A threonine at the very end of the target chain sat where two helices of a small binder met, touched by side chains from both. The target was a bacterial DUF1963 domain-containing protein, and its partner was a three-helix minibinder of 66 residues.

Target sequence: MGLKYKCKECGTSIGFEGLCWQCRAKQHRKEVNNWSVEEIEEKKNQIINSIKSLGDEKFYSTDEFDLFGDLMTRGIDCKEIAKAACEYELYYPSALYYKADEKVRDILIERIMATESSDDASCILGCLAMIEDEKSKNTLHELKINPKPWRRNLYVDTNVYAEEGGWTFNEENEYIKLNYDRCFSFEPGDKKDENGTFIARKRGEKCKHCGCELVDILVIDGRDKRFDFLGMDGIITASCCPNCIFLSEGQSNKFTLDGKSEILEYEGIEENYYTEEMLEDMVSNKLVLSEIERPLFYGAFNCDVNTIGGFASWVQDWEYRECPECGKKMRYLAQIHWDTIEDFAEGTLYIEICTDCKVITMFHQQT

Starting binder: MTIEGLILQIRAHLLSFKKSRKTQEILVKLENAESEKEKEKIIKELIAHFMENVKRFLKYLKRVLG

Computed backbone of the complex, before any changes:
């Protein structure tokens, strides 16, 4: 194996001298958290200058993309960056336009109404979804009612692009929110609170498809005042086969507020790739719920931080499932990055909730 | 890392790429293409999208394998 060294902070095995990815990321978040007002302004200007000089280069390939993410994890107002992005016709990531002002919004509307490019249109739809004001909502709906020729090149209707902004239209074309406006995170700690909110425990039963032990991958104590916004006076449990979830369309469970859950039928695989050691690593994680409430994009731009609420870091694309019981759109509840709870895995488990039916749906994305 | 874990990750990598909305949008454009020249342009776009995804996956593998 190429794991000849120990992380200088936590002692985990790594293939080079220094800090593991998790400790390196933790150190970076401390640095970002310590930036002064003056440093933040300098970094905004650095990003704006990068946008102005970008040319044909992709913004997501620059150091300034990461810097923008850092500002968003601090909840920094980035409207000046949105103005520069709009001026230089930069539409990705859509978060550049989060809560952008009316002038930017109006320019984007003018452009999407005039464009013949489905590539530009799909990006601008996401930008308007991030603005999420009344005029942007109306525009997404109007483009569904009166579609442009570029609509035929889109995978979904224009109003579905609202999901990029964490909202959508229900069957009656009414606005509904698909994420929560509060965000909490897990962080390294000494004691997993198995009587409260925590990641992973064994269920003591086997998957009928592959034989892997089933897990309660996330347990949330909704009686915790920090989670009043969830509207659940009891325990929320997400339960799955951690092996099959990687190769399935997703898995769902019903839960009861007393902490019990019933896993619904799912498509499984016969091959079990999980060893007993991998399962023990998962349930032995050292992650605890942080005391600190986070800005909404904390999880979206920290790909090694597990979060409840806010915006997800969609590895591939935004994805909101329909409740298997009632058919309504589910709400994003949490994300768990596999490499925070086991050594081998890449990608992220997304956890969505239907509060009316007390159903959880989970699915995997990876690069 | 175990061989079993690596196999699972490779299978999941391919499945997740197939299901992504960006992949599906490129496929919709390809289905709608009217000329061979247009098809060739869209296929190049799909290949570029795939190669970007593979580069990110290889970055992960380097991190965990050393």
């Amino acid at each position: 194996m190429g794991l000849k060294y120990k992380c200088k902070e936590c002692g985990t095995s790594i293939g080079f001298e220094g800090l593991c990815w998790q400790c390196r990321a933790k150190q970076h978040r401390k640095e970002v958290n310590n930036w002064s007002v003056e440093e933040i302004e300098e970094k905004k200007n650095q990003i704006i200058n990068s946008i102005k000089s970008l040319g044909d280069e992709k913004f997501y390939s620059t150091d300034e993309f990461d810097l923008f993410g850092d500002l968003m994890t601090r909840g920094i107002d980035c409207k000046e960056i949105a103005k520069a992005a709009c001026e230089y016709e930069l539409y990705y990531p859509s978060a550049l336009y989060y809560k952008a002002d009316e002038k930017v919004r109006d320019i984007l509307i003018e452009r999407i109404m005039a464009t013949e490019s489905s590539d530009d249109a799909s990006c601008i739809l996401g930008c308007l979804a991030m603005i999420e004001d009344e005029k942007s909502k109306n525009t997404l709906h109007e483009l569904k009612i009166n579609p442009k020729p570029w609509r035929r090149n889109l995978y979904v209707d224009t109003n579905v692009y609202a999901e990029e902004g964490g909202w959508t239209f229900n069957e009656e074309n009414e606005y509904i929110k698909l994420n929560y406006d509060r965000c909490f995170s897990f962080e390294p700690g000494d004691k997993k609170d198995e009587n409260g909110t925590f990641i992973a425990r064994k269920r003591g039963e086997k998957c009928k498809h592959c034989g892997c032990e089933l897990v309660d991958i996330l347990v949330i104590d909704g009686r915790d005042k920090r989670f009043d916004f969830l509207g659940m006076d009891g325990i929320i449990t997400a339960s799955c086969c951690p092996n099959c979830i990687f190769l399935s369309e997703g898995q769902s469970n019903k839960f009861t507020l007393d902490g019990k859950s019933e896993i619904l039928e799912y498509e499984g695989i016969e091959e079990n790739y999980y060893t007993e050691e991998m399962l023990e690593d998962m349930v032995s994680n050292k992650l605890v719920l942080s005391e600190i409430e986070r800005p909404l994009f904390y999880g979206a731009f920290n790909c090694d931080v597990n979060t409840i609420g806010g915006f997800a870091s969609w590895v591939q694309d935004w994805e909101y499932r329909e409740c298997p019981e009632c058919g309504k759109k589910m709400r994003y509840l949490a994300q768990i990055h596999w490499d925070t709870i086991e050594d081998f895995a890449e990608g992220t488990l997304y956890i969505e909730i239907c509060t009316d039916c007390k159903v959880i749906t989970m699915f995997h994305q990876q690069t | 890392m175990t061989i079993e874990g690596l196999i699972l990750q490779i299978r999941a990598h391919l499945l997740s790429f197939k299901k992504s909305r960006k992949t599906q949008e490129i496929l919709v454009k390809l289905e709608n293409a009217e000329s061979e020249k247009e098809k060739e342009k869209i296929i190049k776009e799909l290949i570029a999208h795939f190669m970007e995804n593979v580069k990110r996956f290889l970055k992960y593998l380097k991190r965990v394998l050393g």

Every structure here was predicted, and every binding verdict was computed from those models rather than measured. Each round mutated the template, meaning the best design so far.

Round 1 tried V28I/E34L. The binder's V28, in helix 2, rested against target N153 and Y155, while loop residue E34 grazed target R152. The predicted binding verdict was neutral, and the template stayed. I28 kept the same partners and L34 had no steady contact, so the added hydrophobic surface apparently found little to cover.

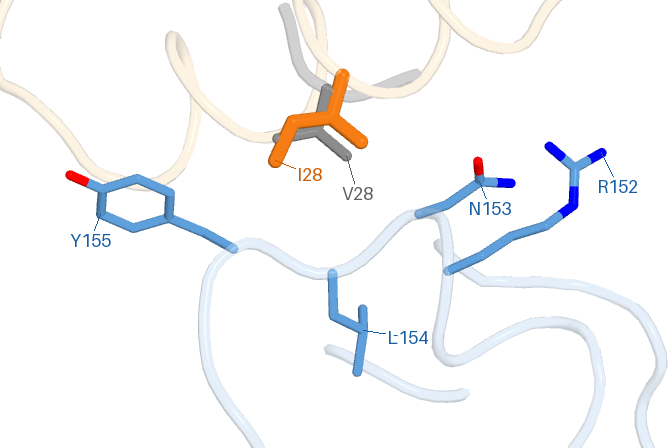
V28I near R152, N153 and Y155, with the old side chain gray, the new one orange and target residues blue. Here and below, any dashes link polar atoms that lie close in one sampled model; the text goes by what most predictions agree on, which may be fewer bonds.

Round 2 made N53H in helix 3, where the asparagine hydrogen-bonded to target Q316 and touched the terminal threonine, T367. The mutation made predicted binding about the same and was not kept. Histidine bonded to the T367 backbone instead of Q316, plausibly an even trade.

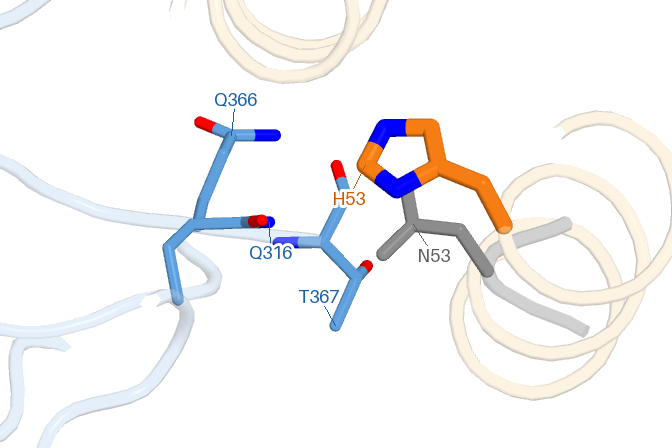
N53H beside target Q316, Q366 and T367.

Round 3 tested H13N/S20N. In helix 1, H13 lay against target T367 and bonded to its backbone; in the following loop, S20 touched target Q316. Taken together, the mutations appeared to favor binding in the model, and both entered the template. N13 preserved the backbone bond, while N20 added hydrogen bonds to the backbone and side chain of Q316. The amide's longer reach may explain the gain, though neither mutation was tested alone.

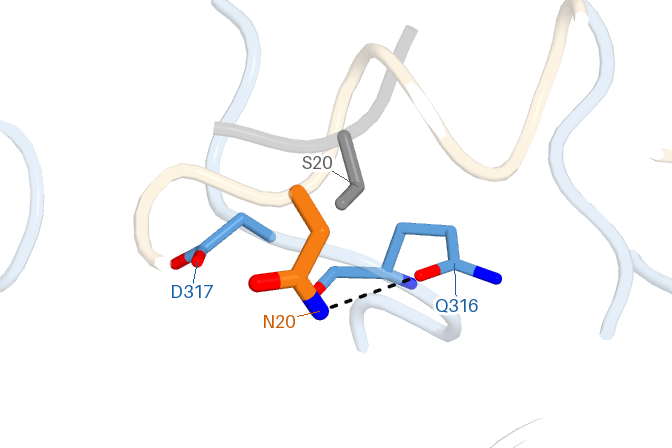
S20N with target Q316 and D317.

Round 4 introduced G5K in helix 1, where glycine only brushed target F344. Given this lysine, the binder was predicted to bind better, and G5K was carried forward. K5 lay against target F246, hydrogen-bonded to Y274 and formed a salt bridge with E342. Lysine probably suited the spot because its hydrocarbon stem could cover a ring while its charged tip reached polar partners.

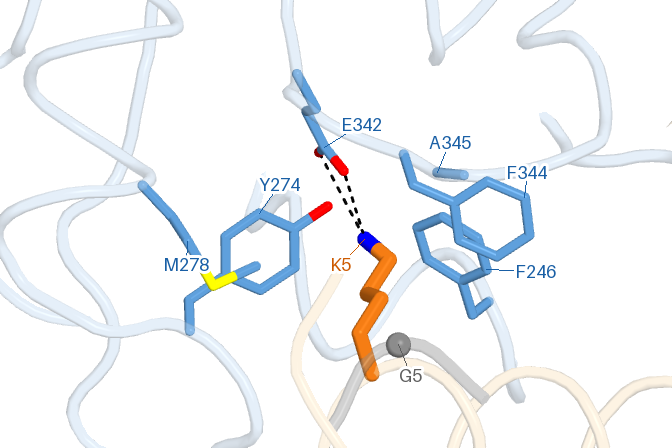
G5K among target F246, Y274, E342 and F344.

Round 5 combined L15I/V64F. L15 in helix 1 contacted target L247, and V64 in helix 3 contacted target W21. Adding the pair was expected to leave binding much the same, so the template held. I15 still met L247, while F64 exchanged W21 for target F344 and a backbone bond to G15. One aromatic neighbor seemingly substituted for another.

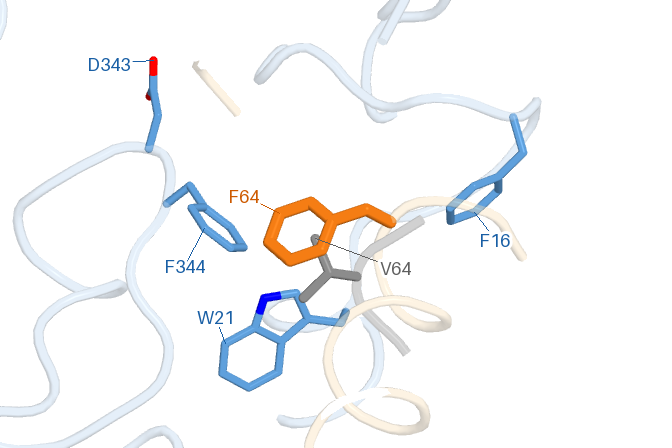
V64F near target F16, W21 and F344.

Round 6 made L8Y, replacing a helix 1 leucine nestled among target F246, L247 and Y273. The computed verdict was unfavorable, and the mutation was dropped. Tyrosine kept those neighbors and bonded to the backbone of target N243, but binder K5 lost F246 and Y274, and binder I7 lost Y273. The larger ring likely disturbed the surrounding fit.

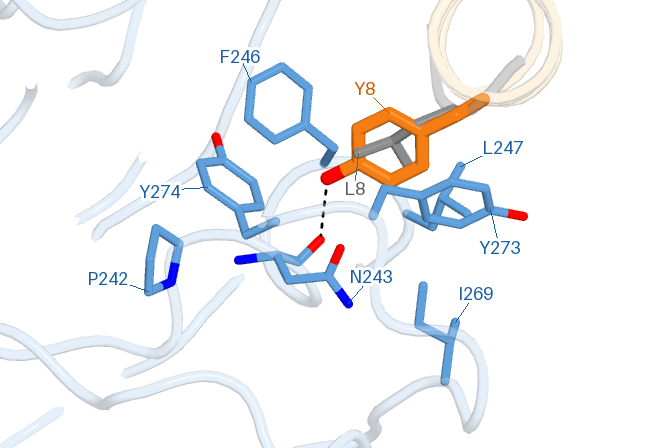
L8Y among target N243, F246, L247 and Y273.

Round 7 placed R21E/N32L in helix 2. R21 lay against target Y155, Y161 and W318 and formed salt bridges with E164 and D317; N32 hydrogen-bonded to target R152 and N153. The pair made predicted binding far weaker and was discarded. E21 retained the aromatic contacts but lost both salt bridges and put a negative charge beside D317. L32 touched N153 without either hydrogen bond. Charge reversal and lost polar bonds could both have contributed.

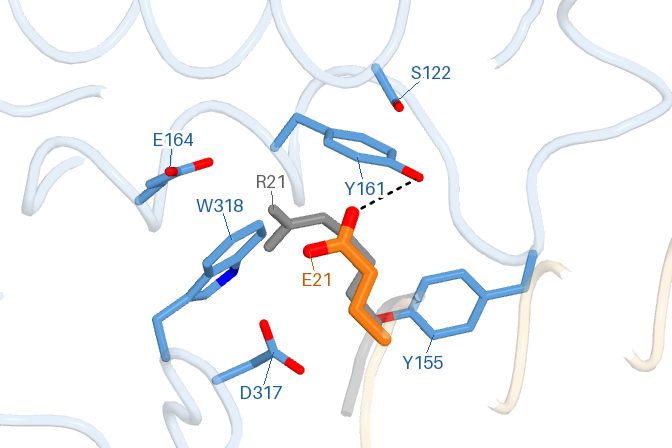
R21E with target Y155, Y161, E164, D317 and W318.

Round 8 tried A12I in helix 1, where alanine lightly touched target F246, L247 and Q366. Taken on its own, A12I appeared to disfavor modelled binding strongly, so alanine stayed. Isoleucine pressed against those same residues, yet binder K5 lost F246 and Y274, and binder E4 lost Y273. A bulky, branched side chain may have wedged the helix away from its other partners.

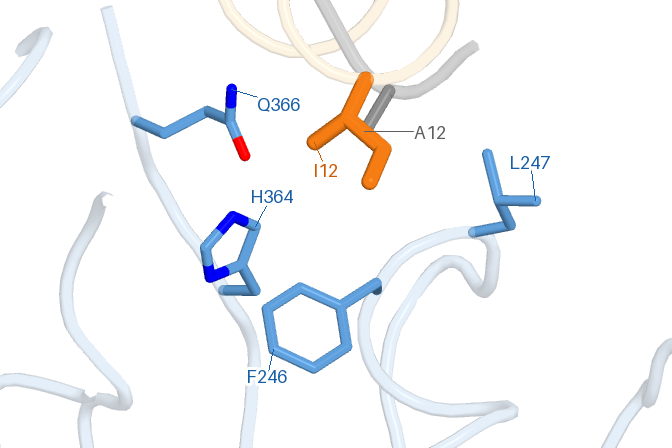
A12I facing target F246, L247 and Q366.

Round 9 tested E52A/F57Y in helix 3. E52 skimmed the target's Y60, and F57 leaned on target E346. With these mutations, the binder was predicted to bind about as before, and neither was retained. A52 had no stable partner and Y57 still met E346, suggesting that neither the lost carboxylate nor the added hydroxyl mattered much.

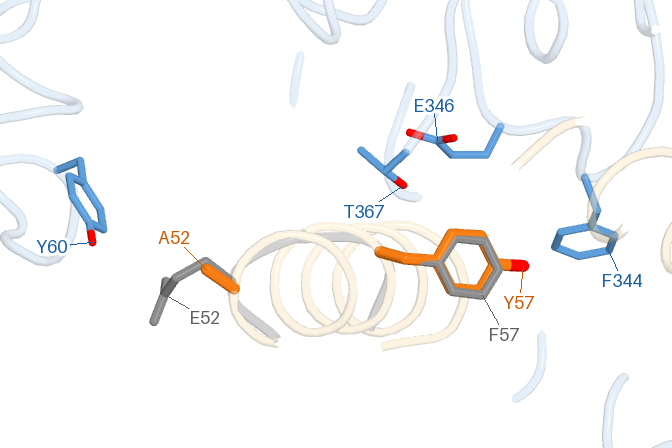
E52A/F57Y near target Y60, F344, E346 and T367.

Round 10 paired Q9M/F57Y. In helix 1, Q9 hydrogen-bonded to target Q366 and the E346 backbone, while F57 again rested on E346. Adding these mutations was expected to weaken binding, and the template was unchanged. Y57 kept its contact; M9 touched target F246 and A345 but bonded to Q366 only through its own backbone. Since F57Y had been tolerated in round 9, losing the glutamine amide was the likelier cause.

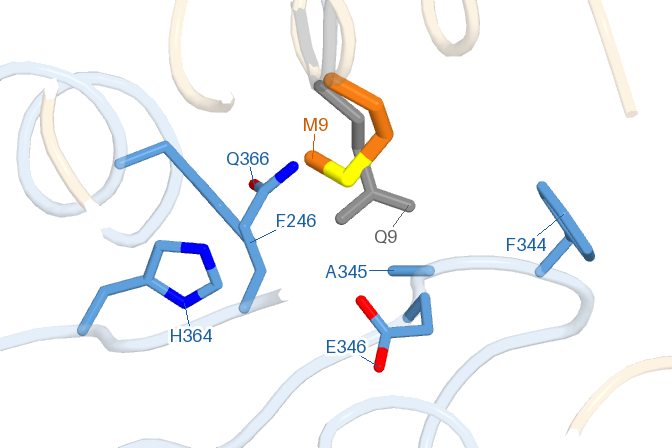
Q9M among target F246, A345, E346 and Q366.

Round 11 made I7L/G66A. I7 in helix 1 sat against target Y273, and the binder's terminal G66 just reached target F16. The predicted verdict was neutral, and the pair was left behind. L7 only grazed Y273, and A66 brushed target G15 and F16, consistent with both positions being peripheral.

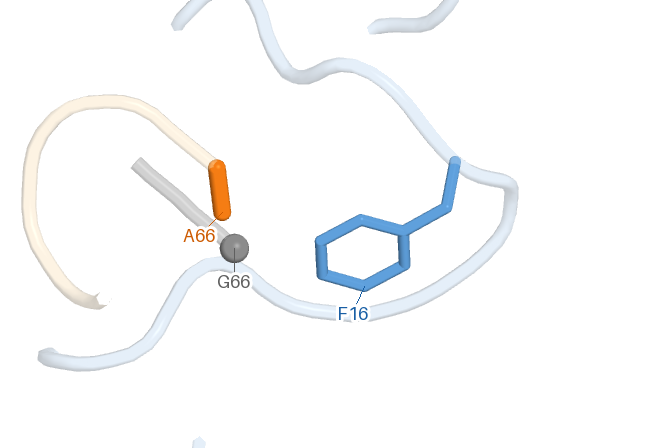
G66A beside target F16.

Round 12 tried K5F/N53Y. K5 engaged target F246, Y274 and E342, while N53 bonded to target Q316 and T367. The combination made computed binding weaker and was rejected. F5 found target Y273, Y274, M278 and A345 but gave up the salt bridge and hydrogen bond. Y53 kept its bond to Q316 and lost the one to T367. Extra packing apparently could not replace polar bonds, though the blame could not be divided between the mutations.

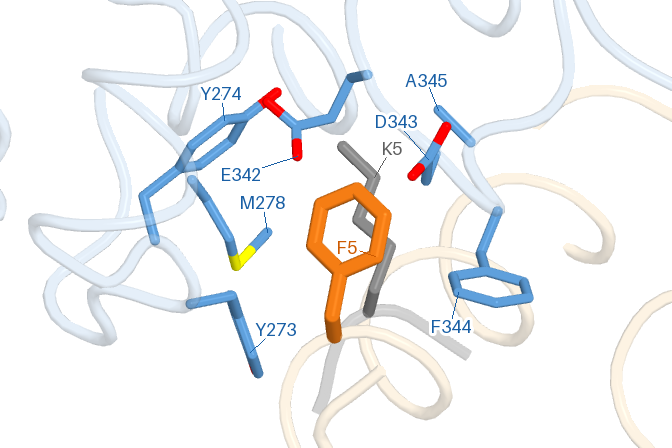
K5F with target Y273, Y274, M278, E342 and A345.

Round 13 put Y60D/V64L in helix 3. The binder's Y60 hydrogen-bonded to target D339 and lay against F344 and E346; V64 touched target W21. As a pair, the mutations appeared to disfavor predicted binding and were not adopted. L64 spread across target W21, D339, F344 and A345, but D60 lost D339 and F344 and sat near the similarly charged E346. Swapping a ring for an acid on this acidic patch was the probable cost.

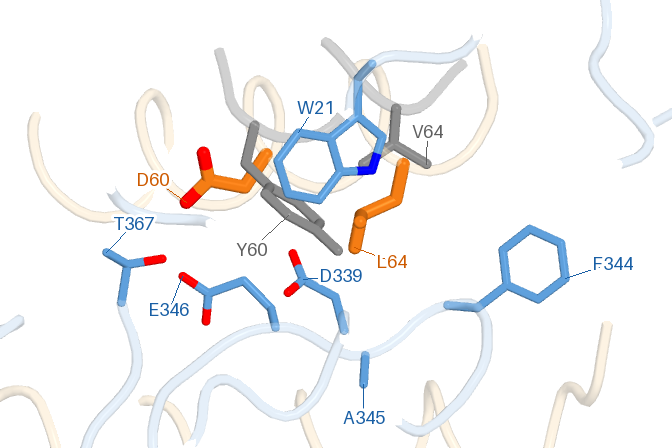
Y60D/V64L near target W21, D339, F344 and E346.

Round 14 made V64A, shortening the valine that rested on target W21. Given alanine there, the binder was predicted to bind about equally well, so valine remained. A64 scarcely reached W21 or F344. Together with round 5, this suggested that side-chain size mattered little at this position.

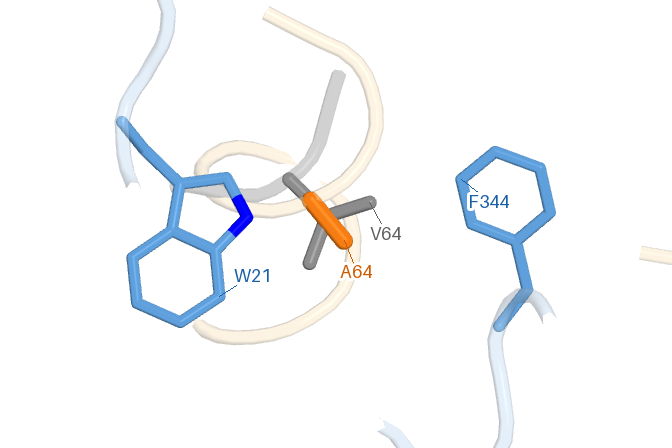
V64A with target W21 and F344.

Round 15 tested L15S/F17N in helix 1, where L15 contacted target L247 and F17 brushed target Q316. Adding both was expected to make binding far weaker, and the template stood. N17 bonded to the target's T367 backbone, but S15 had no lasting contact, and binder E4, K5 and Q9 each lost an interaction. Because isoleucine had been tolerated at position 15, lost hydrophobic contact was a plausible cause, although F17N may have contributed.

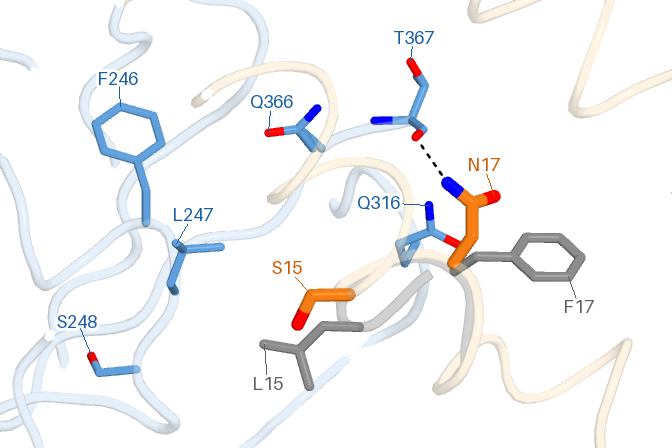
L15S/F17N near target L247, Q316 and T367.

The best design carried G5K/H13N/S20N. It had a confidently modelled interface and was predicted to bind far better than the start.

Final binder: MTIEKLILQIRANLLSFKKNRKTQEILVKLENAESEKEKEKIIKELIAHFMENVKRFLKYLKRVLG

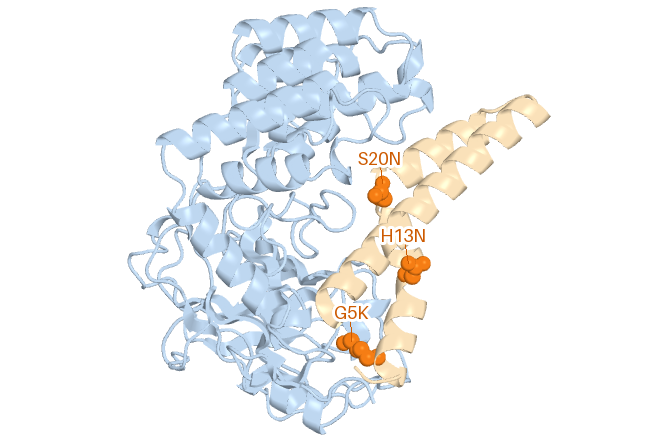
The final complex, with the target pale blue, the binder pale orange and the G5K/H13N/S20N side chains as orange spheres.

Against this target, the predictions favored a first helix combining modest hydrophobic side chains with polar anchors. That meant leucine at binder position 8, leucine or isoleucine at 15, and a small alanine at 12, facing the target's F246 and L247 patch. Beside them, lysine at 5 reached target Y274 and E342, and glutamine at 9 bonded to E346 and Q366.

Paired mutations gave less direct support for asparagines at binder positions 13 and 20, arginine at 21 beside target E164 and D317, a hydrogen-bonding amide at 32, and tyrosine at 60. Positions 7, 28 and 64 were more forgiving. The predictions argued against extra bulk at 8 or 12, acids at 21 or 60, and trading polar anchors for hydrophobic contact.